The surface covered by this nanobody was a patch of helices and adjoining loops on HspR, a putative heat shock protein from Actinomycetes. All structures and all shifts in binding described here came from computation, and none from experiment.

Target sequence: MAERDSATPVYGIAVAAELADMNAASLRLLEQKGLLTPARSDGGTRRYSDDDVARLQRVARLRDEGMNIAGIGRVLALEDENAGLRGELEAERAESEALRQREAERG

Starting nanobody: QLQLVESGGGLVQAGGSLRLSCTASGSVSVMGWFRQGPGKEREFVAVIDWKDGDRYYVDSVKGRFTISRDNAKNTLYLQMNSLKSEDTAVYYCAAVGGGSLDFDYWGKGTRVTVSS

Co-folded model of the target and the binder:
């Protein structure tokens, strides 16, 4: 059982950069480009999640493949939408299965 | 192997200016300047994305230092104005190799000494 989900913002920049296998300066450059929006603590300090780290790694791979910033932004947006749609489909399937089970129990 | 060669360091009076250069022997994706002052850990100064020219600076140098590039000469620059004694350090040119955006390549450094 995981103690926190992947979206929970827990890492400071030094740890996030280490986990993403990049220098903290590169991380800040990508953030400035709008490819990442980390959460902030009460004191305004950036906090990064496991999802943020994975996103940074994905950005790095897409840049290495030659994709420009606009393209990377569009790919990430589509991937986010796809994940959302898949989650909605799973929820609909679970609801549909529950309804079928209730119907079968009546019959 | 990517090689980085810095030049332009020296002794300068407080309030003066100095321009550092770094020539890369091959393709780069991100380049930057780091520095290490006496008894201190190496710290980030400025970085530039080689593809689009976006830049990021440490707060202590904003408004005084300008990072730039010349794609034709494959050369990175750091224009340092309004120098202060705390800018005294060995300045290192660094470059990103591979897709991880980590700085894997480093020059030998060029010494900058700011006297009061």
């Amino acid at each position: 059982m995981a103690e926190r989900d992947s979206a929970t913002p827990v890492y400071g920049i030094a740890v996030a950069a280490e986990l993403a296998d990049m220098n903290a300066a590169s991380l800040r450059l990508l953030e400035q480009k709008g490819l990442l929006t980390p959460a902030r603590s009460d004191g305004g300090t950036r906090r990064y999640s496991d999802d943020d780290v994975a996103r940074l790694q994905r950005v790095a791979r897409l840049r290495d493949e030659g994709m420009n910033i606009a393209g990377i932004g569009r790919v990430l947006a589509l991937e986010d939408e796809n994940a959302g749609l898949r989650g909605e489909l799973e929820a609909e399937r679970a609801e549909s299965e529950a309804l079928r089970q209730r119907e079968a129990e009546r019959g | 192997q990517l090689q980085l060669v810095e030049s332009g360091g020296g002794l300068v009076q407080a309030g003066g200016s100095l321009r550092l250069s770094c020539t890369a022997s091959g393709s780069v994706s991100v380049m930057g300047w780091f520095r290490q002052g006496p008894g201190k850990e190496r710290e980030f100064v400025a970085v530039i994305d080689w593809k689009d020219g976006d830049r990021y600076y440490v707060d202590s140098v904003k408004g005084r230092f300008t990072i730039s590039r010349d794609n034709a000469k494959n050369t990175l620059y750091l224009q340092m104005n309004s120098l202060k004694s705390e800018d005294t350090a060995v300045y290192y040119c660094a470059a990103v190799g591979g897709g991880s955006l980590d700085f894997d390549y480093w020059g030998k450094g060029t010494r900058v000494t700011v006297s009061s």

Residues were numbered sequentially along each chain, without an antibody numbering scheme.

The first round put glycine in place of Ser100 and phenylalanine in place of Leu101 in the binder's CDR3, and predicted binding was weaker. Ser100 had only grazed the target's Asp21, but Leu101 had nestled against the target's Met22, Leu30 and Ala60, with backbone hydrogen bonds to Asn23 and Ser26. The variant could not be placed reliably. The ring may have been too bulky, though neither mutation was isolated here.

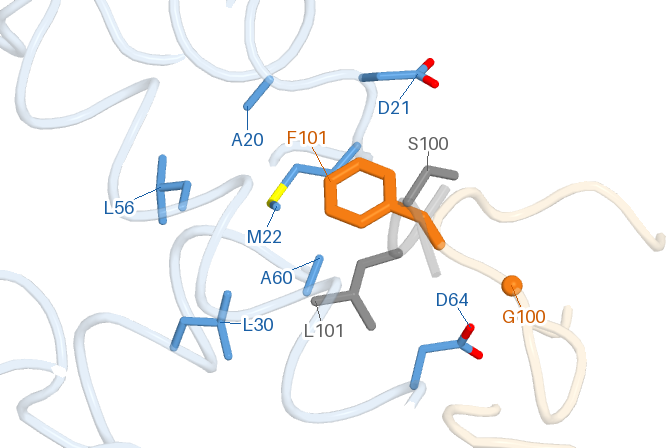
Phenylalanine in place of Leu101 and glycine in place of Ser100, with old side chains gray, new ones orange, and target residues, including Met22, Leu30 and Ala60, blue. The close-ups each come from a single predicted structure, whose polar contacts are dashed; a bond that most other predictions lack is treated as absent in the text.

Glutamine in place of Asp49 with glutamate in place of Arg55, in the CDR2 region, was computed to be strongly unfavorable. Asp49 had formed salt bridges with the target's Lys33 and Arg63, and the backbone of Arg55 had hydrogen-bonded to the target's Gln32. No dependable complex emerged, but removing an acid between two basic residues was a plausible cost.

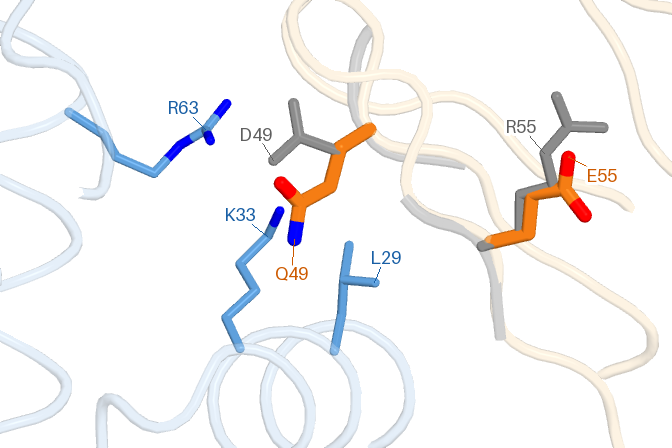
Glutamine in place of Asp49 and glutamate in place of Arg55, with target Leu29, Lys33 and Arg63.

With threonine in place of Tyr56 and lysine in place of Gly99, predicted affinity fell. Tyr56 had lain against the target's Arg28 and hydrogen-bonded to it, whereas Gly99 had scarcely reached the target's Ala60 and Asp64. Threonine may have been too short to replace the ring, but the variant's position was uncertain.

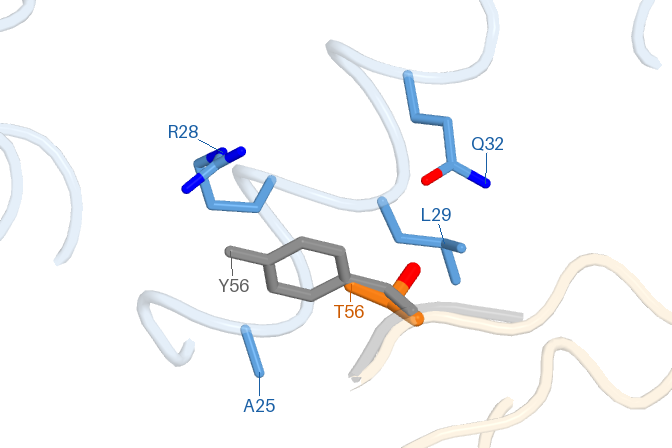
Threonine in place of Tyr56, with target Ala25, Arg28, Leu29 and Gln32.

Isoleucine in place of Asp54 and asparagine in place of Asp102 improved predicted binding over the starting design. Asp102 had sat near the like charge of the target's Asp21. Neutral Asn102 hydrogen-bonded to that side chain and to the target backbone at Asp21 and Asn23, while still touching Met22. Ile54 gave up a salt bridge but stayed against the target's Lys33. The binder's Val30 also gained contact with target Leu29, and its Arg55 lost the bond to target Gln32. Relief of repulsion probably contributed, and both mutations were carried forward.

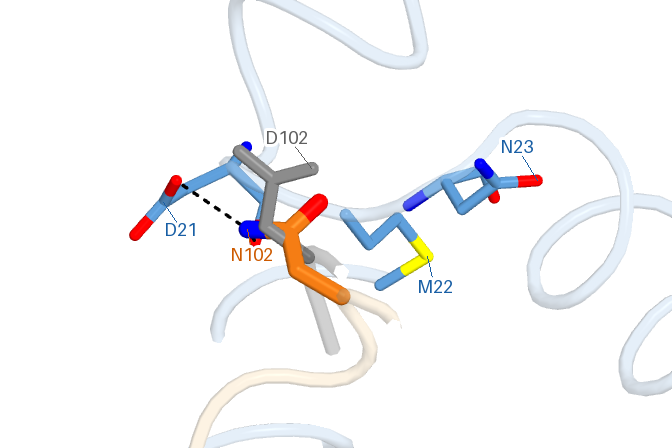
Asparagine in place of Asp102, with target Asp21, Met22 and Asn23.

Threonine in place of the new Asn102 made predicted binding much weaker than that of the best design so far. No trustworthy arrangement was found. The shorter, branched side chain presumably could not reproduce the hydrogen bonds to the target's Asp21 and Asn23.

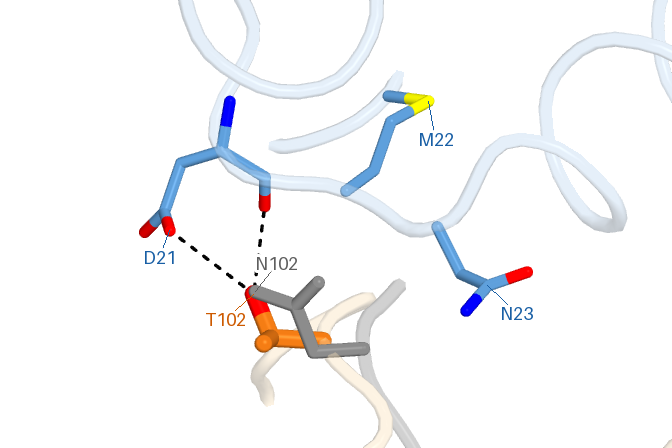
Threonine in place of Asn102, with target Asp21, Met22 and Asn23.

Glycine in place of Ser100, now alone, was superior by the score and was kept. Serine had held no lasting contact, whereas the backbones of Gly100 and nearby Gly98 now hydrogen-bonded to the target's Arg63. The binder's Ile54 and Leu101 also gained packing against target Gln32 and Ser26, respectively. Glycine may have let the loop turn its backbone toward the arginine. This pointed to phenylalanine as the likely liability in the first round.

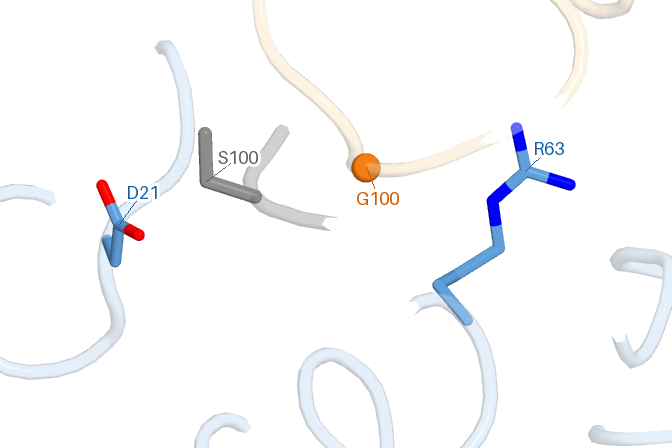
Glycine in place of Ser100, with target Asp21 and Arg63.

Tyrosine in place of Ser29, in CDR1, reduced predicted binding. Serine's hydrogen bond to the target's Arg63 gave way to simple packing. Although the binder's Gly100 gained a backbone bond to target Asp64, its Tyr56 lost contact with target Gln32, and its Leu101 no longer packed against target Ser26 and Ile69. The large ring seemed to unsettle the surrounding fit.

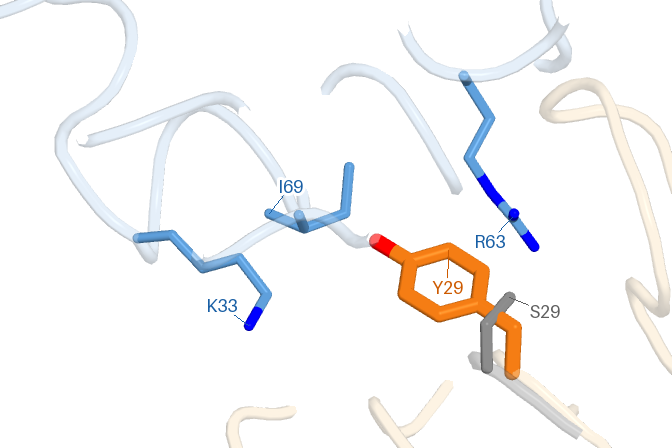
Tyrosine in place of Ser29, with target Lys33, Arg63 and Ile69.

When serine in place of Ile54 was paired with arginine in place of Gly97, predicted affinity fell sharply. Ile54 had rested on the target's Gln32 and Lys33, and the Gly97 backbone had hydrogen-bonded to the target's Arg63. Without a reliable model of the variant, this round could not apportion the loss.

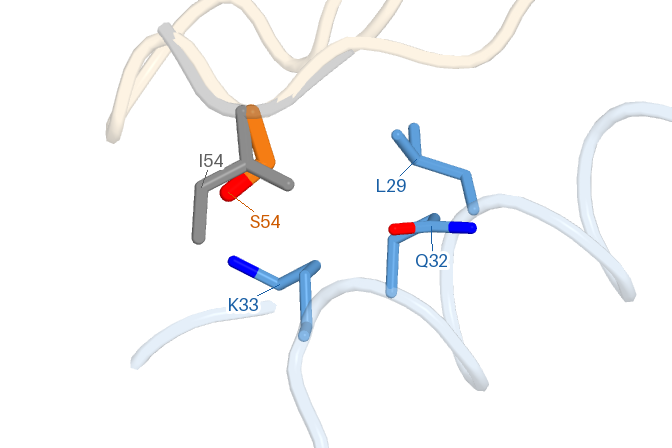
Serine in place of Ile54, with target Leu29, Gln32 and Lys33.

Serine in place of Ile54 by itself was also far inferior by the score. Its placement remained unresolved, but a small polar group was probably a poor substitute for isoleucine against the aliphatic parts of the target's Gln32 and Lys33. Nor could it form the salt bridge that the original aspartate had made.

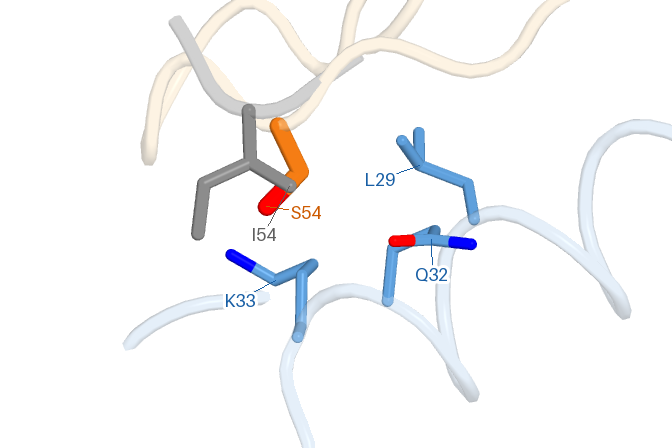
Serine in place of Ile54 as a single mutation, with target Leu29, Gln32 and Lys33.

Glutamine in place of Gly97 greatly reduced predicted binding. The backbone bond to the target's Arg63 disappeared, and glutamine found no stable partner. The binder's Ser29 also lost its bond to that arginine, and its Ile54 and Tyr56 came away from target Gln32, although Leu101 gained contact with target Ala60. The loop may have needed a conformation that glycine adopts most easily.

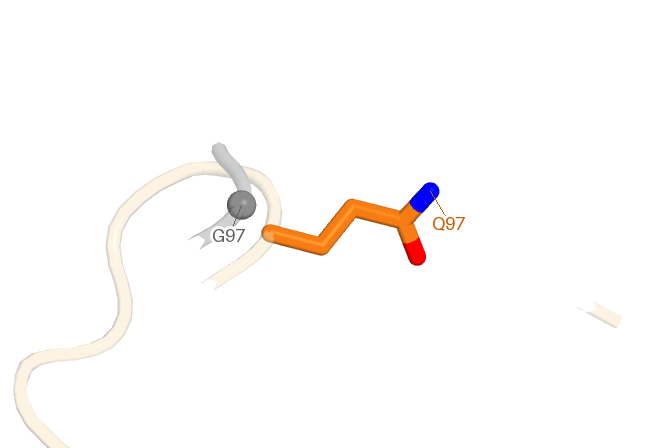
Glutamine in place of Gly97, with no target residue near enough to be drawn.

The next round combined tyrosine in place of Val96 with asparagine in place of Phe103, and predicted binding was far weaker. Val96 had only brushed the target's Ser26 and Arg63, while Phe103 had leaned on the target's Asn23. The new contacts could not be established, so crowding by tyrosine and loss of the phenyl ring both remained possible causes.

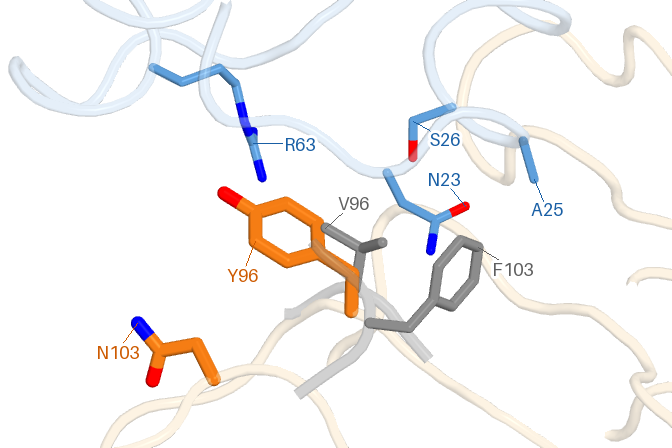
Tyrosine in place of Val96 and asparagine in place of Phe103, with target Asn23, Ala25, Ser26 and Arg63.

Serine in place of Ile54 together with alanine in place of Arg55 was computed to be highly unfavorable. Arg55 had made only glancing contact with the target's Leu29 and Gln32. The binding geometry was again uncertain, but serine alone had already been enough for a large loss.

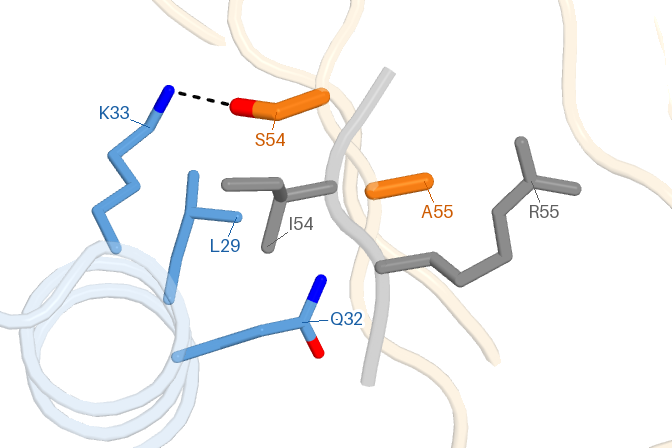
Serine in place of Ile54 and alanine in place of Arg55, with target Leu29, Gln32 and Lys33.

With isoleucine in place of Val30 and arginine in place of Gly99, predicted affinity rose, giving a new best design so far. Ile30 kept valine's contact with the target's Leu29 and extended to target Ile69, which the binder's Leu101 ceased to touch. Where glycine had barely met target Arg63, Arg99 lay against target Asp64 and hydrogen-bonded to its backbone. Either the longer hydrophobic side chain or the new polar contact could have supplied the gain.

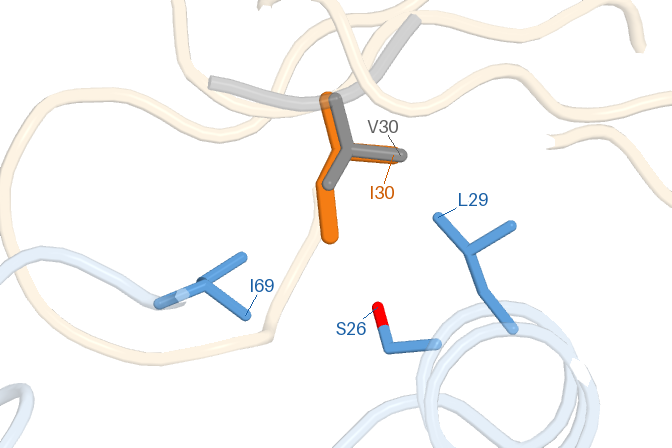
Isoleucine in place of Val30, with target Ser26, Leu29 and Ile69.

Glycine in place of Arg99 and aspartate in place of Asn102, both starting residues, made predicted affinity fall steeply. The contacts with target Asp64 vanished. Asp102 kept a bond to the backbone of target Asn23 but again faced the negative charge of target Asp21, and the binder's Leu101 lost its backbone bond to target Asn23. This fitted a penalty for repulsion, though the two mutations were not separated.

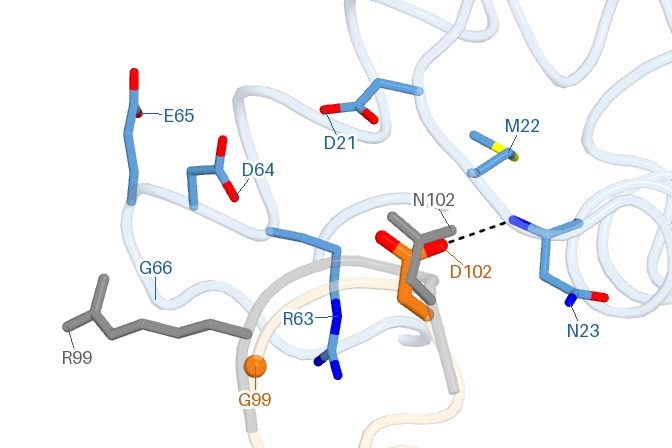
Aspartate in place of Asn102 and glycine in place of Arg99, with target residues including Asp21, Asn23, Arg63 and Asp64.

Glycine in place of Asn102 was markedly inferior by the score. The complex could not be modelled with confidence. Glycine had no side chain to offer the target's Asp21, Met22 and Asn23, which suggested that asparagine did more than merely avoid a negative charge.

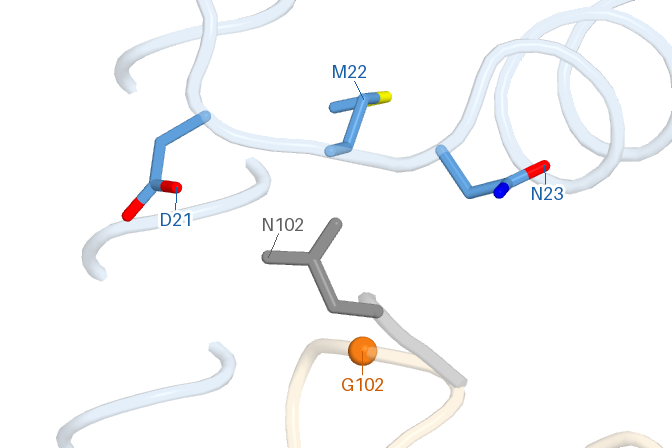
Glycine in place of Asn102, with target Asp21, Met22 and Asn23.

Valine in place of Ile54 and aspartate in place of Tyr56 left predicted binding essentially unchanged, and the pair was not kept. Valine preserved the packing against the target's Gln32 and Lys33. Asp56 traded tyrosine's hydrogen bond to target Arg28 for a salt bridge and lay against both Arg28 and Gln32. New contacts from the binder's Phe44 and Tyr57 to target Arg28, and from its Val47 to target Ala25, brought no net gain.

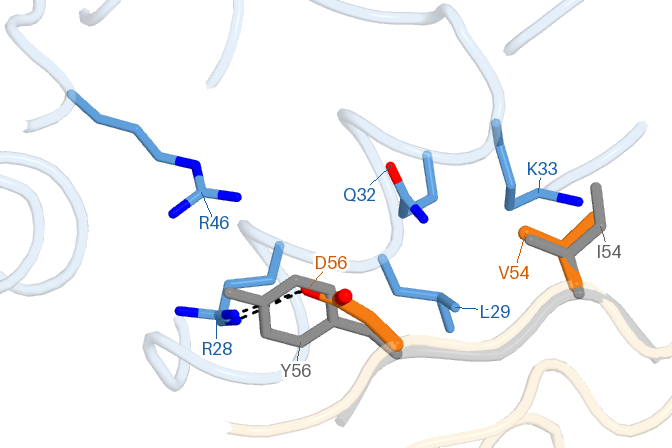
Aspartate in place of Tyr56 and valine in place of Ile54, with target Arg28, Leu29, Gln32, Lys33 and Arg46.

The best design overall came from the thirteenth round. It differed from the start by Ile30, Ile54, Arg99, Gly100 and Asn102, its interface was confidently modelled, and its predicted binding was much stronger.

Its sequence: QLQLVESGGGLVQAGGSLRLSCTASGSVSIMGWFRQGPGKEREFVAVIDWKDGIRYYVDSVKGRFTISRDNAKNTLYLQMNSLKSEDTAVYYCAAVGGRGLNFDYWGKGTRVTVSS

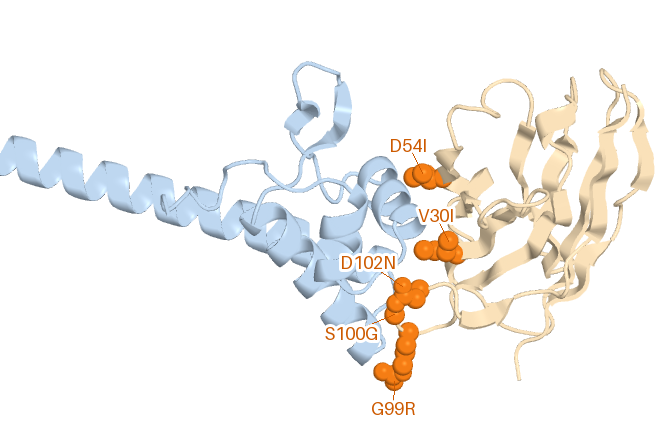
The whole final complex, with the target pale blue, the binder pale orange, and side chains that differ from the start as orange spheres.

Against the target loop from Asp21 to Asn23, the predictions favored a neutral amide at binder position 102, flanked by the hydrophobic Leu101 and Phe103. Around the target's Arg63 they favored a small hydrogen-bonding Ser29 and an accessible backbone at glycines 97, 98 and 100. Ile30 against target Leu29 and Ile69, and Arg99 against target Asp64, were favored as a pair. Near the target's Gln32 and Lys33, the preferred binder had a branched hydrophobic residue at 54 and retained the acidic Asp49 and Asp52, while target Arg28 accepted tyrosine at 56 or, alongside Val54, aspartate. The predictions argued against aspartate, threonine or glycine at binder position 102, serine at 54, and added bulk at 29, 97 and probably 101.